Interviewer: A phenylalanine on one helix of quinol monooxygenase YgiN, from Fodinibius, sits in a hydrophobic patch bordered by polar loops. We have a nanobody aimed at it, with numbering sequential along each chain.

The target: MKNSDLVIMTTAEAKPGKQKTVQQALRDVAKAARSQSGCIEYNVFRSAENPAVTVNFERWGSKEERDTFLASEDVKKFASAVSDGFVESPQPVSYEILEEA

The starting nanobody: DVQLVESGGGLVQPGGSLRLSCAASGFTRRINQMGWFRQAPGKEREFIGGILFILDAAYYAVSVKGRFTISRDNSKNTLYLQMNSLRPEDTAVYYCAASTRLVFDDEEGFQYWGQGTLVTVSS

Predicted starting complex, target first:
Amino acid sequence: MKNSDLVIMTTAEAKPGKQKTVQQALRDVAKAARSQSGCIEYNVFRSAENPAVTVNFERWGSKEERDTFLASEDVKKFASAVSDGFVESPQPVSYEILEEA
Amino acid sequence: DVQLVESGGGLVQPGGSLRLSCAASGFTRRINQMGWFRQAPGKEREFIGGILFILDAAYYAVSVKGRFTISRDNSKNTLYLQMNSLRPEDTAVYYCAASTRLVFDDEEGFQYWGQGTLVTVSS
């Protein structure tokens, strides 16, 4: 794992009645992301305590590579599928790898 | 309710730069998308770019791609439009808009609108 890798985590909570649709869309966009050469990891985790809650974990070689994916038709399809499906607006958060010096 | 207030408009020379701000207030936690539109004199309002909150995904109309950058400050509920390499055809009233849905460039899907800020690009 390189120090320059872009790491992003996003927590989302699906609205009542929207869990199946939203979480299928999250799986679909993760599959699309993994096919991109700049995507190192893209995983979706569901909370064992509250199945409406998910965390996306992303790792990319660079911001530019992620930005290219974000402009893709696959992301447009994802956006359409999840539309008004969240309790509150999910917020991506960037992380740095905690490395040994 | 949600209120949007644009600022930062003004007169700028061709080739210049300008940064617009859109301050969002009120009940904003359900907003999932914000965008920028513009309306030149005598023309219909056109989408110029937006940001999907869930992925922080910015996207742009072809007419401004590579020259304009959209970003936001999560801590201040503020959307920014950085405009570079400005041209006379960029002269317009610029509007900030927001939606509780992810509607991409569909103007009818944006539920909240600012009053606009004028940008004039002239030598």

How do they meet?

Designer: That residue, target Phe78, lies against the binder's CDR2 loop. CDR1 meets target Glu88 and Ser89, while CDR3 covers the target from Lys76 to Asp84. All structures and outcomes here are computed predictions, untested by experiment.

Interviewer: The first candidate is p.Ile54Phe in CDR2, where the isoleucine rests against target Phe78, Phe86 and Pro90. What happens?

Designer: It is predicted to be harmful. No reliable binding pose emerges, so contacts cannot explain why.

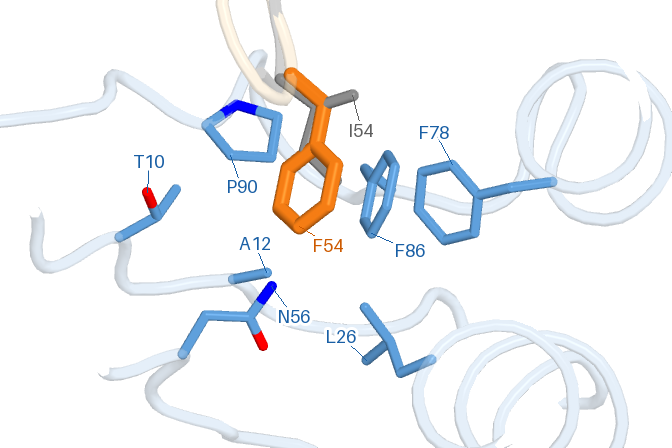
The p.Ile54Phe site, with the old side chain gray, the new one orange, and target residues including Phe78, Phe86 and Pro90 blue. Throughout, dashed lines are the polar contacts of just the one model drawn; the discussion ignores those that don't recur across predictions.

Interviewer: What about p.Arg29Lys/p.Leu52His? In CDR1, Arg29 forms a salt bridge with target Glu88 and a backbone hydrogen bond with Ser89; in CDR2, Leu52 grazes target Ala79.

Designer: The pair is far inferior to the start by the score, with no dependable pose. Lysine's shorter reach or histidine's polarity could be responsible.

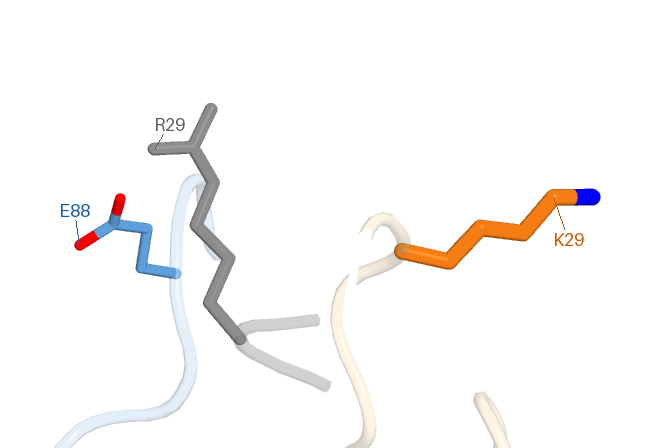
The p.Arg29Lys substitution, laid onto the earlier design's pose, beside target Glu88.

Interviewer: And p.Leu52Phe/p.Phe104Tyr? Besides Leu52 near target Ala79, this changes a CDR3 ring that leans on target Lys76.

Designer: Together they are predicted to be harmful. The binder's placement is uncertain; both substitutions add bulk, but neither can be blamed individually.

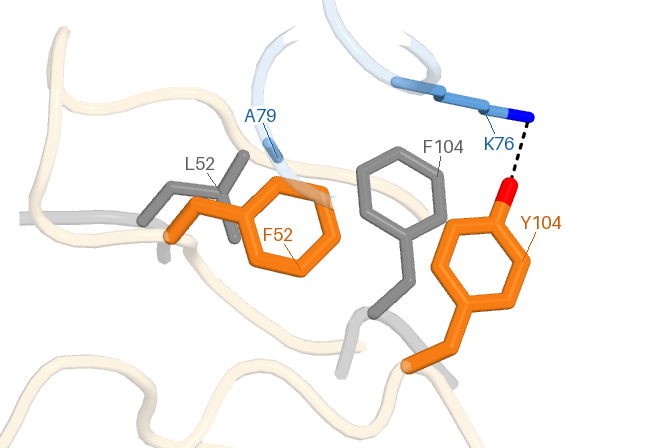
The p.Leu52Phe/p.Phe104Tyr substitutions with target Lys76 and Ala79.

Interviewer: In CDR3, Arg101 lies against target Asp84. How does p.Arg101Trp fare?

Designer: By the score it is far inferior, and no convincing complex appears. A flexible, positive side chain probably suits that acidic neighbor better than a large, neutral ring system.

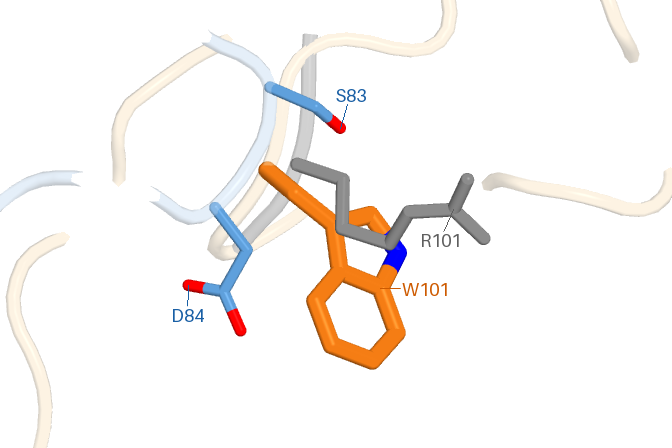
The p.Arg101Trp substitution, overlaid on the earlier pose, with target Ser83 and Asp84.

Interviewer: Take p.Asn32His/p.Phe53Ile. In CDR1, Asn32 hydrogen-bonds to target Ser89, and in CDR2, Phe53 skims the target loop from Ser89 to Pro92.

Designer: That is predicted to be very harmful, leaving the pose unresolved. Histidine may not reproduce asparagine's hydrogen bond, or the loop may need its phenylalanine; this candidate cannot separate the two.

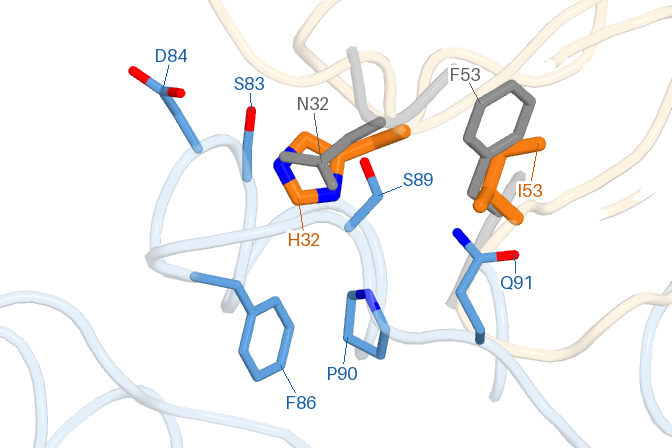
The p.Asn32His/p.Phe53Ile substitutions near target Phe86, Ser89, Pro90 and Gln91.

Interviewer: What does p.Ala57Glu do, given that this CDR2 alanine touches target Leu70?

Designer: It makes the design far inferior by the score. There is no trustworthy pose, but a longer, charged side chain is plausibly a poor partner for leucine.

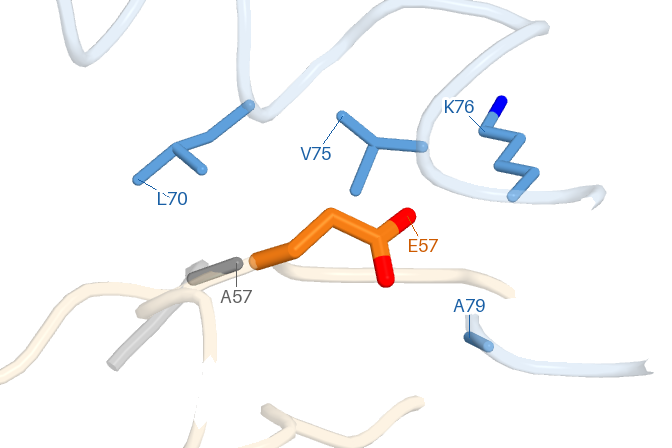
The p.Ala57Glu substitution with target Leu70, Val75, Lys76 and Ala79.

Interviewer: Consider p.Ile54Ser/p.Thr100Tyr. Ile54 meets target Phe78, Phe86 and Pro90, while Thr100 in CDR3 only brushes target Asp84.

Designer: The combination is predicted to be very harmful, with no settled placement. Small, polar serine may leave the hydrophobic patch uncovered, though the tyrosine could also contribute.

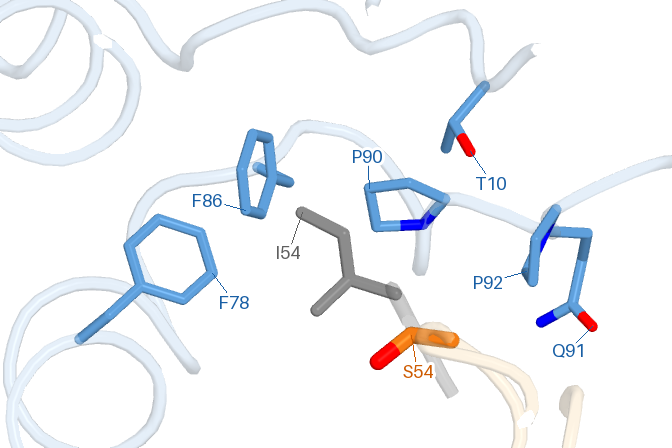
The p.Ile54Ser substitution facing target Phe78, Phe86 and Pro90.

Interviewer: And p.Phe53Ser alone, removing the ring that skims target Ser89 to Pro92?

Designer: It is far inferior by the score, and the pose is unreliable. Such light contacts hardly explain the loss, so perhaps the ring supports the shape of CDR2.

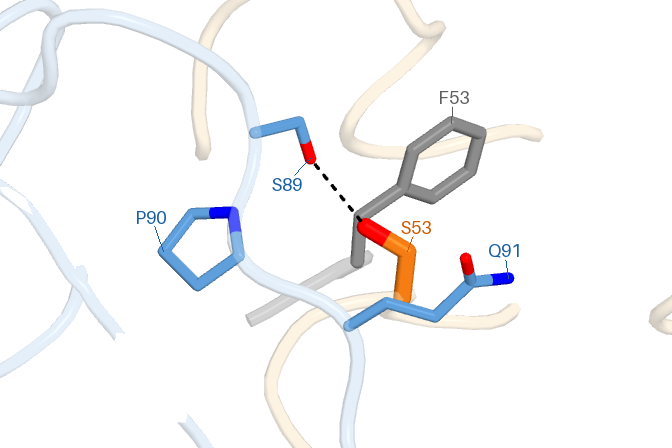
The p.Phe53Ser substitution beside target Ser89, Pro90 and Gln91.

Interviewer: What about p.Ile54Phe/p.Leu102Ile? Ile54 sits against target Phe78, Phe86 and Pro90, and Leu102 in CDR3 against target Ala79 and Ser83.

Designer: This pair is predicted to be helpful, and both carry forward in the best design so far. Phe54 keeps the old contacts and reaches target Thr10 and Leu26. Ile102 keeps its neighbors and adds a backbone hydrogen bond to target Ser83. Since Phe54 alone is harmful, Ile102 makes the difference here, perhaps by seating CDR3 so that the ring can fit.

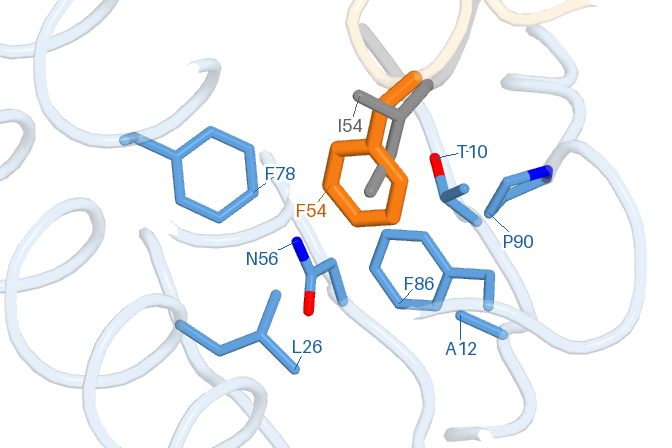
The p.Ile54Phe substitution among target Thr10, Leu26, Phe78, Phe86 and Pro90.

Interviewer: On this background, Phe53 lightly touches target Ser89, Pro90 and Pro92. How does p.Phe53Ser do here?

Designer: By the score it is far inferior to the best design so far. Again no credible pose results, which fits a structural role for the ring.

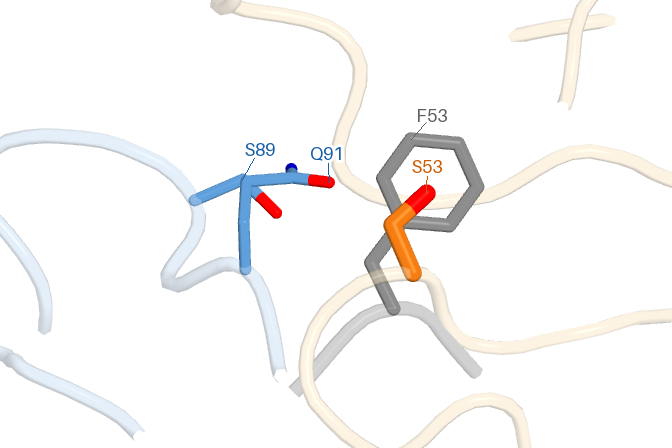
The p.Phe53Ser substitution with target Ser89 and Gln91.

Interviewer: What of p.Thr100Lys, where the threonine just reaches target Asp84?

Designer: It is predicted to be harmless, leaving things about level, and is not kept. The lysine makes no lasting target contact, which probably explains why its charge gains nothing.

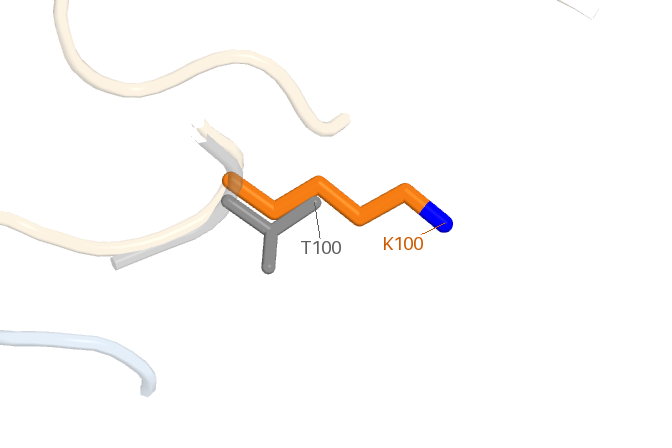
The p.Thr100Lys substitution, with no target residue close enough to draw.

Interviewer: Then p.Asn32Ser/p.Leu55Ile? Asn32 hydrogen-bonds to target Ser89. Leu55 in CDR2 nestles against target Leu70, Val75 and Phe78, with a backbone hydrogen bond to Arg66.

Designer: These are predicted to be very harmful together, and the binder has no clear placement. Serine may fall short of its partner, or isoleucine's branch near the backbone may fit poorly.

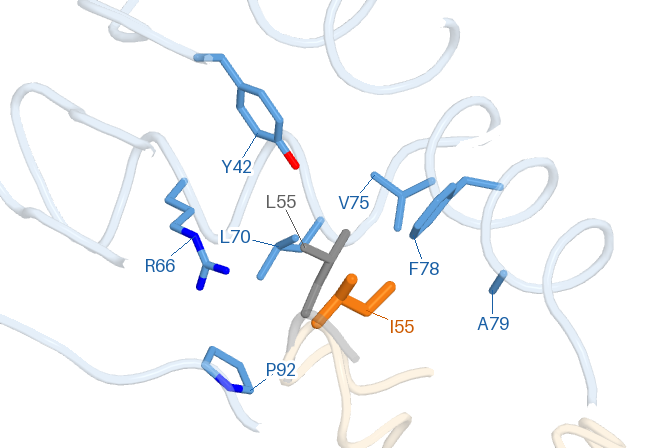
The p.Leu55Ile substitution near target Arg66, Leu70, Val75 and Phe78.

Interviewer: How about p.Arg29Gln, at the arginine that pairs with target Glu88?

Designer: That candidate is far inferior by the score and lacks a dependable pose. Glutamine cannot form the salt bridge, a likely cause. The earlier lysine candidate hints that shape matters too, although it carries a second substitution.

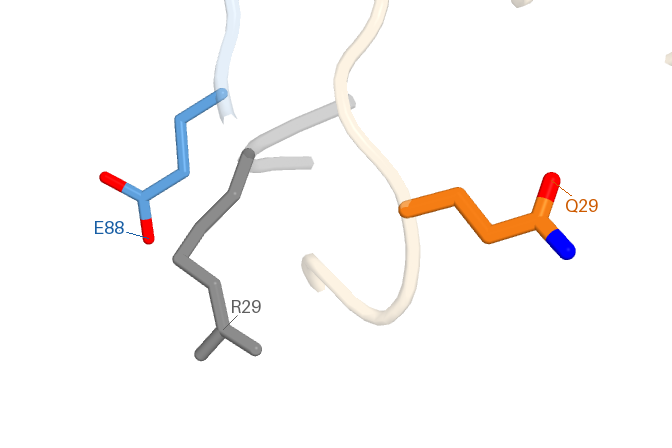
The p.Arg29Gln substitution, placed on the earlier pose, beside target Glu88.

Interviewer: And p.Leu55Phe, replacing the leucine against target Leu70, Val75 and Phe78?

Designer: It is far superior by the score and becomes the best design so far. Phe55 retains those contacts and the backbone bond to target Arg66, while adding target Val29, Tyr42 and Glu58. The larger, flat ring appears to fill a mostly hydrophobic pocket that leucine only partly occupies.

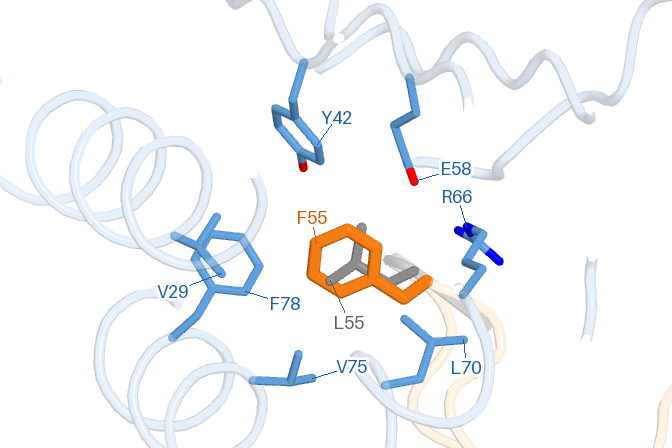
The p.Leu55Phe substitution among target Val29, Tyr42, Glu58, Leu70, Val75 and Phe78.

Interviewer: What does p.Phe55Asn/p.Thr100Lys do, changing that pocket ring and the threonine bordering target Asp84?

Designer: It is predicted to be harmful. Asn55 keeps only target Leu70 and the Arg66 bond, and Lys100 grazes target Ser83 and Asp84. Binder Phe54 trades target Thr10 and Leu26 for Ala79, and binder Asn32 loses its packing against Ser89. Because Lys100 alone is harmless on the previous background, the missing ring is the likelier cause.

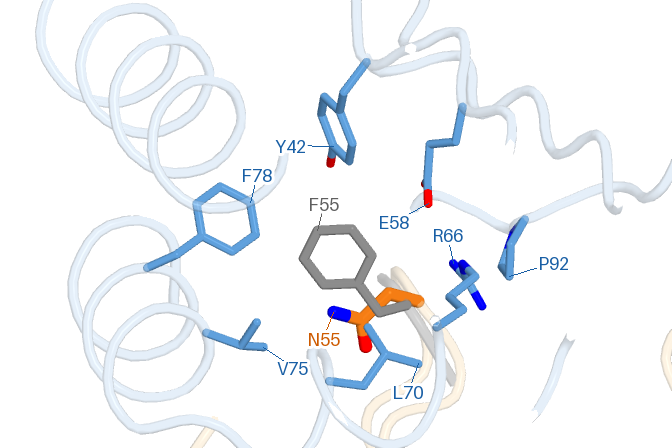
The p.Phe55Asn substitution with target Tyr42, Arg66, Leu70 and Phe78.

Interviewer: Consider p.Asn32Phe/p.Phe53Ser. The asparagine bonds to target Ser89, and the phenylalanine skirts the same loop.

Designer: By the score it is inferior. Phe32 lies against target Phe86, Glu88, Ser89 and Pro90, and Ser53 now supplies a hydrogen bond to Ser89, but binder Phe55 loses target Tyr42. Exchanging the ring and the polar group may compensate only partly.

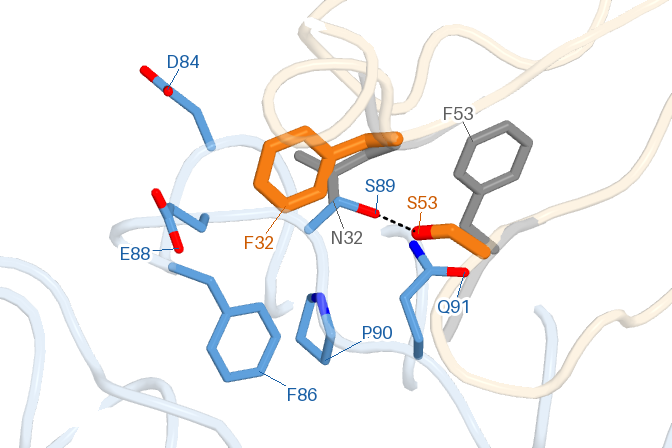
The p.Asn32Phe/p.Phe53Ser substitutions along target Phe86, Glu88, Ser89 and Pro90.

Interviewer: And p.Leu52Ile/p.Phe53Ser? Both old residues make glancing contacts, Leu52 with target Ala79 and Phe53 with target Ser89 to Pro92.

Designer: This is predicted to be very harmful. Ser53 hydrogen-bonds to target Ser89, but Ile52 has no consistent partner. Binder Phe55 loses target Val29 and Tyr42, and Ile102 loses its bond to target Ser83. One or both old residues may help position the side chains that contact the target more closely.

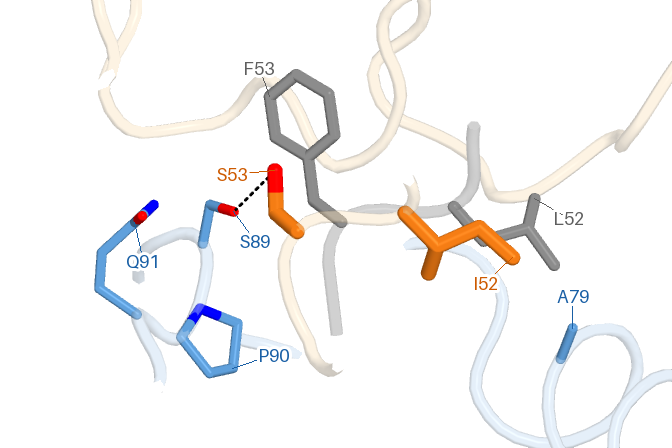
The p.Leu52Ile/p.Phe53Ser substitutions with target Ala79, Ser89, Pro90 and Gln91.

Interviewer: What about p.Phe54Ile/p.Phe104Leu? Phe54 touches target Thr10, Leu26, Phe78, Phe86 and Pro90, and Phe104 rests on target Lys76.

Designer: The pair is inferior by the score. Ile54 no longer reaches target Thr10 or Leu26, and Leu104 merely brushes target Lys76, Ala79 and Ser80. Binder Phe55 loses target Tyr42, binder Asp56 loses target Pro92, and Ile102's bond to target Ser83 becomes backbone-to-backbone. Smaller side chains probably loosen the fit, though each one's share is unknown.

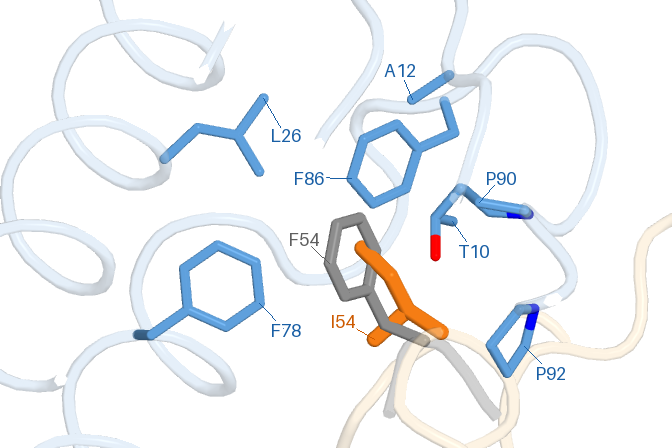
The p.Phe54Ile substitution among target Thr10, Leu26, Phe78, Phe86 and Pro90.

Interviewer: Which design is best overall?

Designer: The one carrying p.Ile54Phe/p.Leu55Phe/p.Leu102Ile. It is far superior to the start by the score, although confidence in its predicted interface is moderate, and binder Arg30 sits near the like charge of target Lys15.

Its sequence: DVQLVESGGGLVQPGGSLRLSCAASGFTRRINQMGWFRQAPGKEREFIGGILFFFDAAYYAVSVKGRFTISRDNSKNTLYLQMNSLRPEDTAVYYCAASTRIVFDDEEGFQYWGQGTLVTVSS

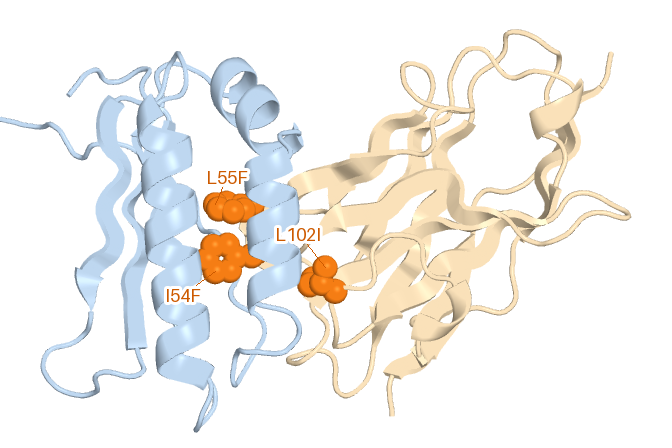
The whole final complex, with the target pale blue, the binder pale orange, and side chains that differ from the start as orange spheres.

Interviewer: So what does this target want from a binder?

Designer: The predictions favor two aromatic side chains in CDR2 around target Phe78. Binder Phe55 has the clearest support, reaching target Val29 and Tyr42. Phe54 extends toward target Thr10 and Leu26, but is favored only in company with Ile102, which bonds to target Ser83.

Around that core, they favor keeping binder Arg29 against target Glu88, Arg101 against target Asp84, a small Ala57 beside target Leu70, and the Phe53 ring despite its light contact. Binder Asn32, Leu52 and Phe104 also seem worth keeping, though that evidence comes only from paired substitutions. They argue against small polar residues in the hydrophobic core, a glutamate at binder position 57, and giving up either arginine that faces the target's acidic loop.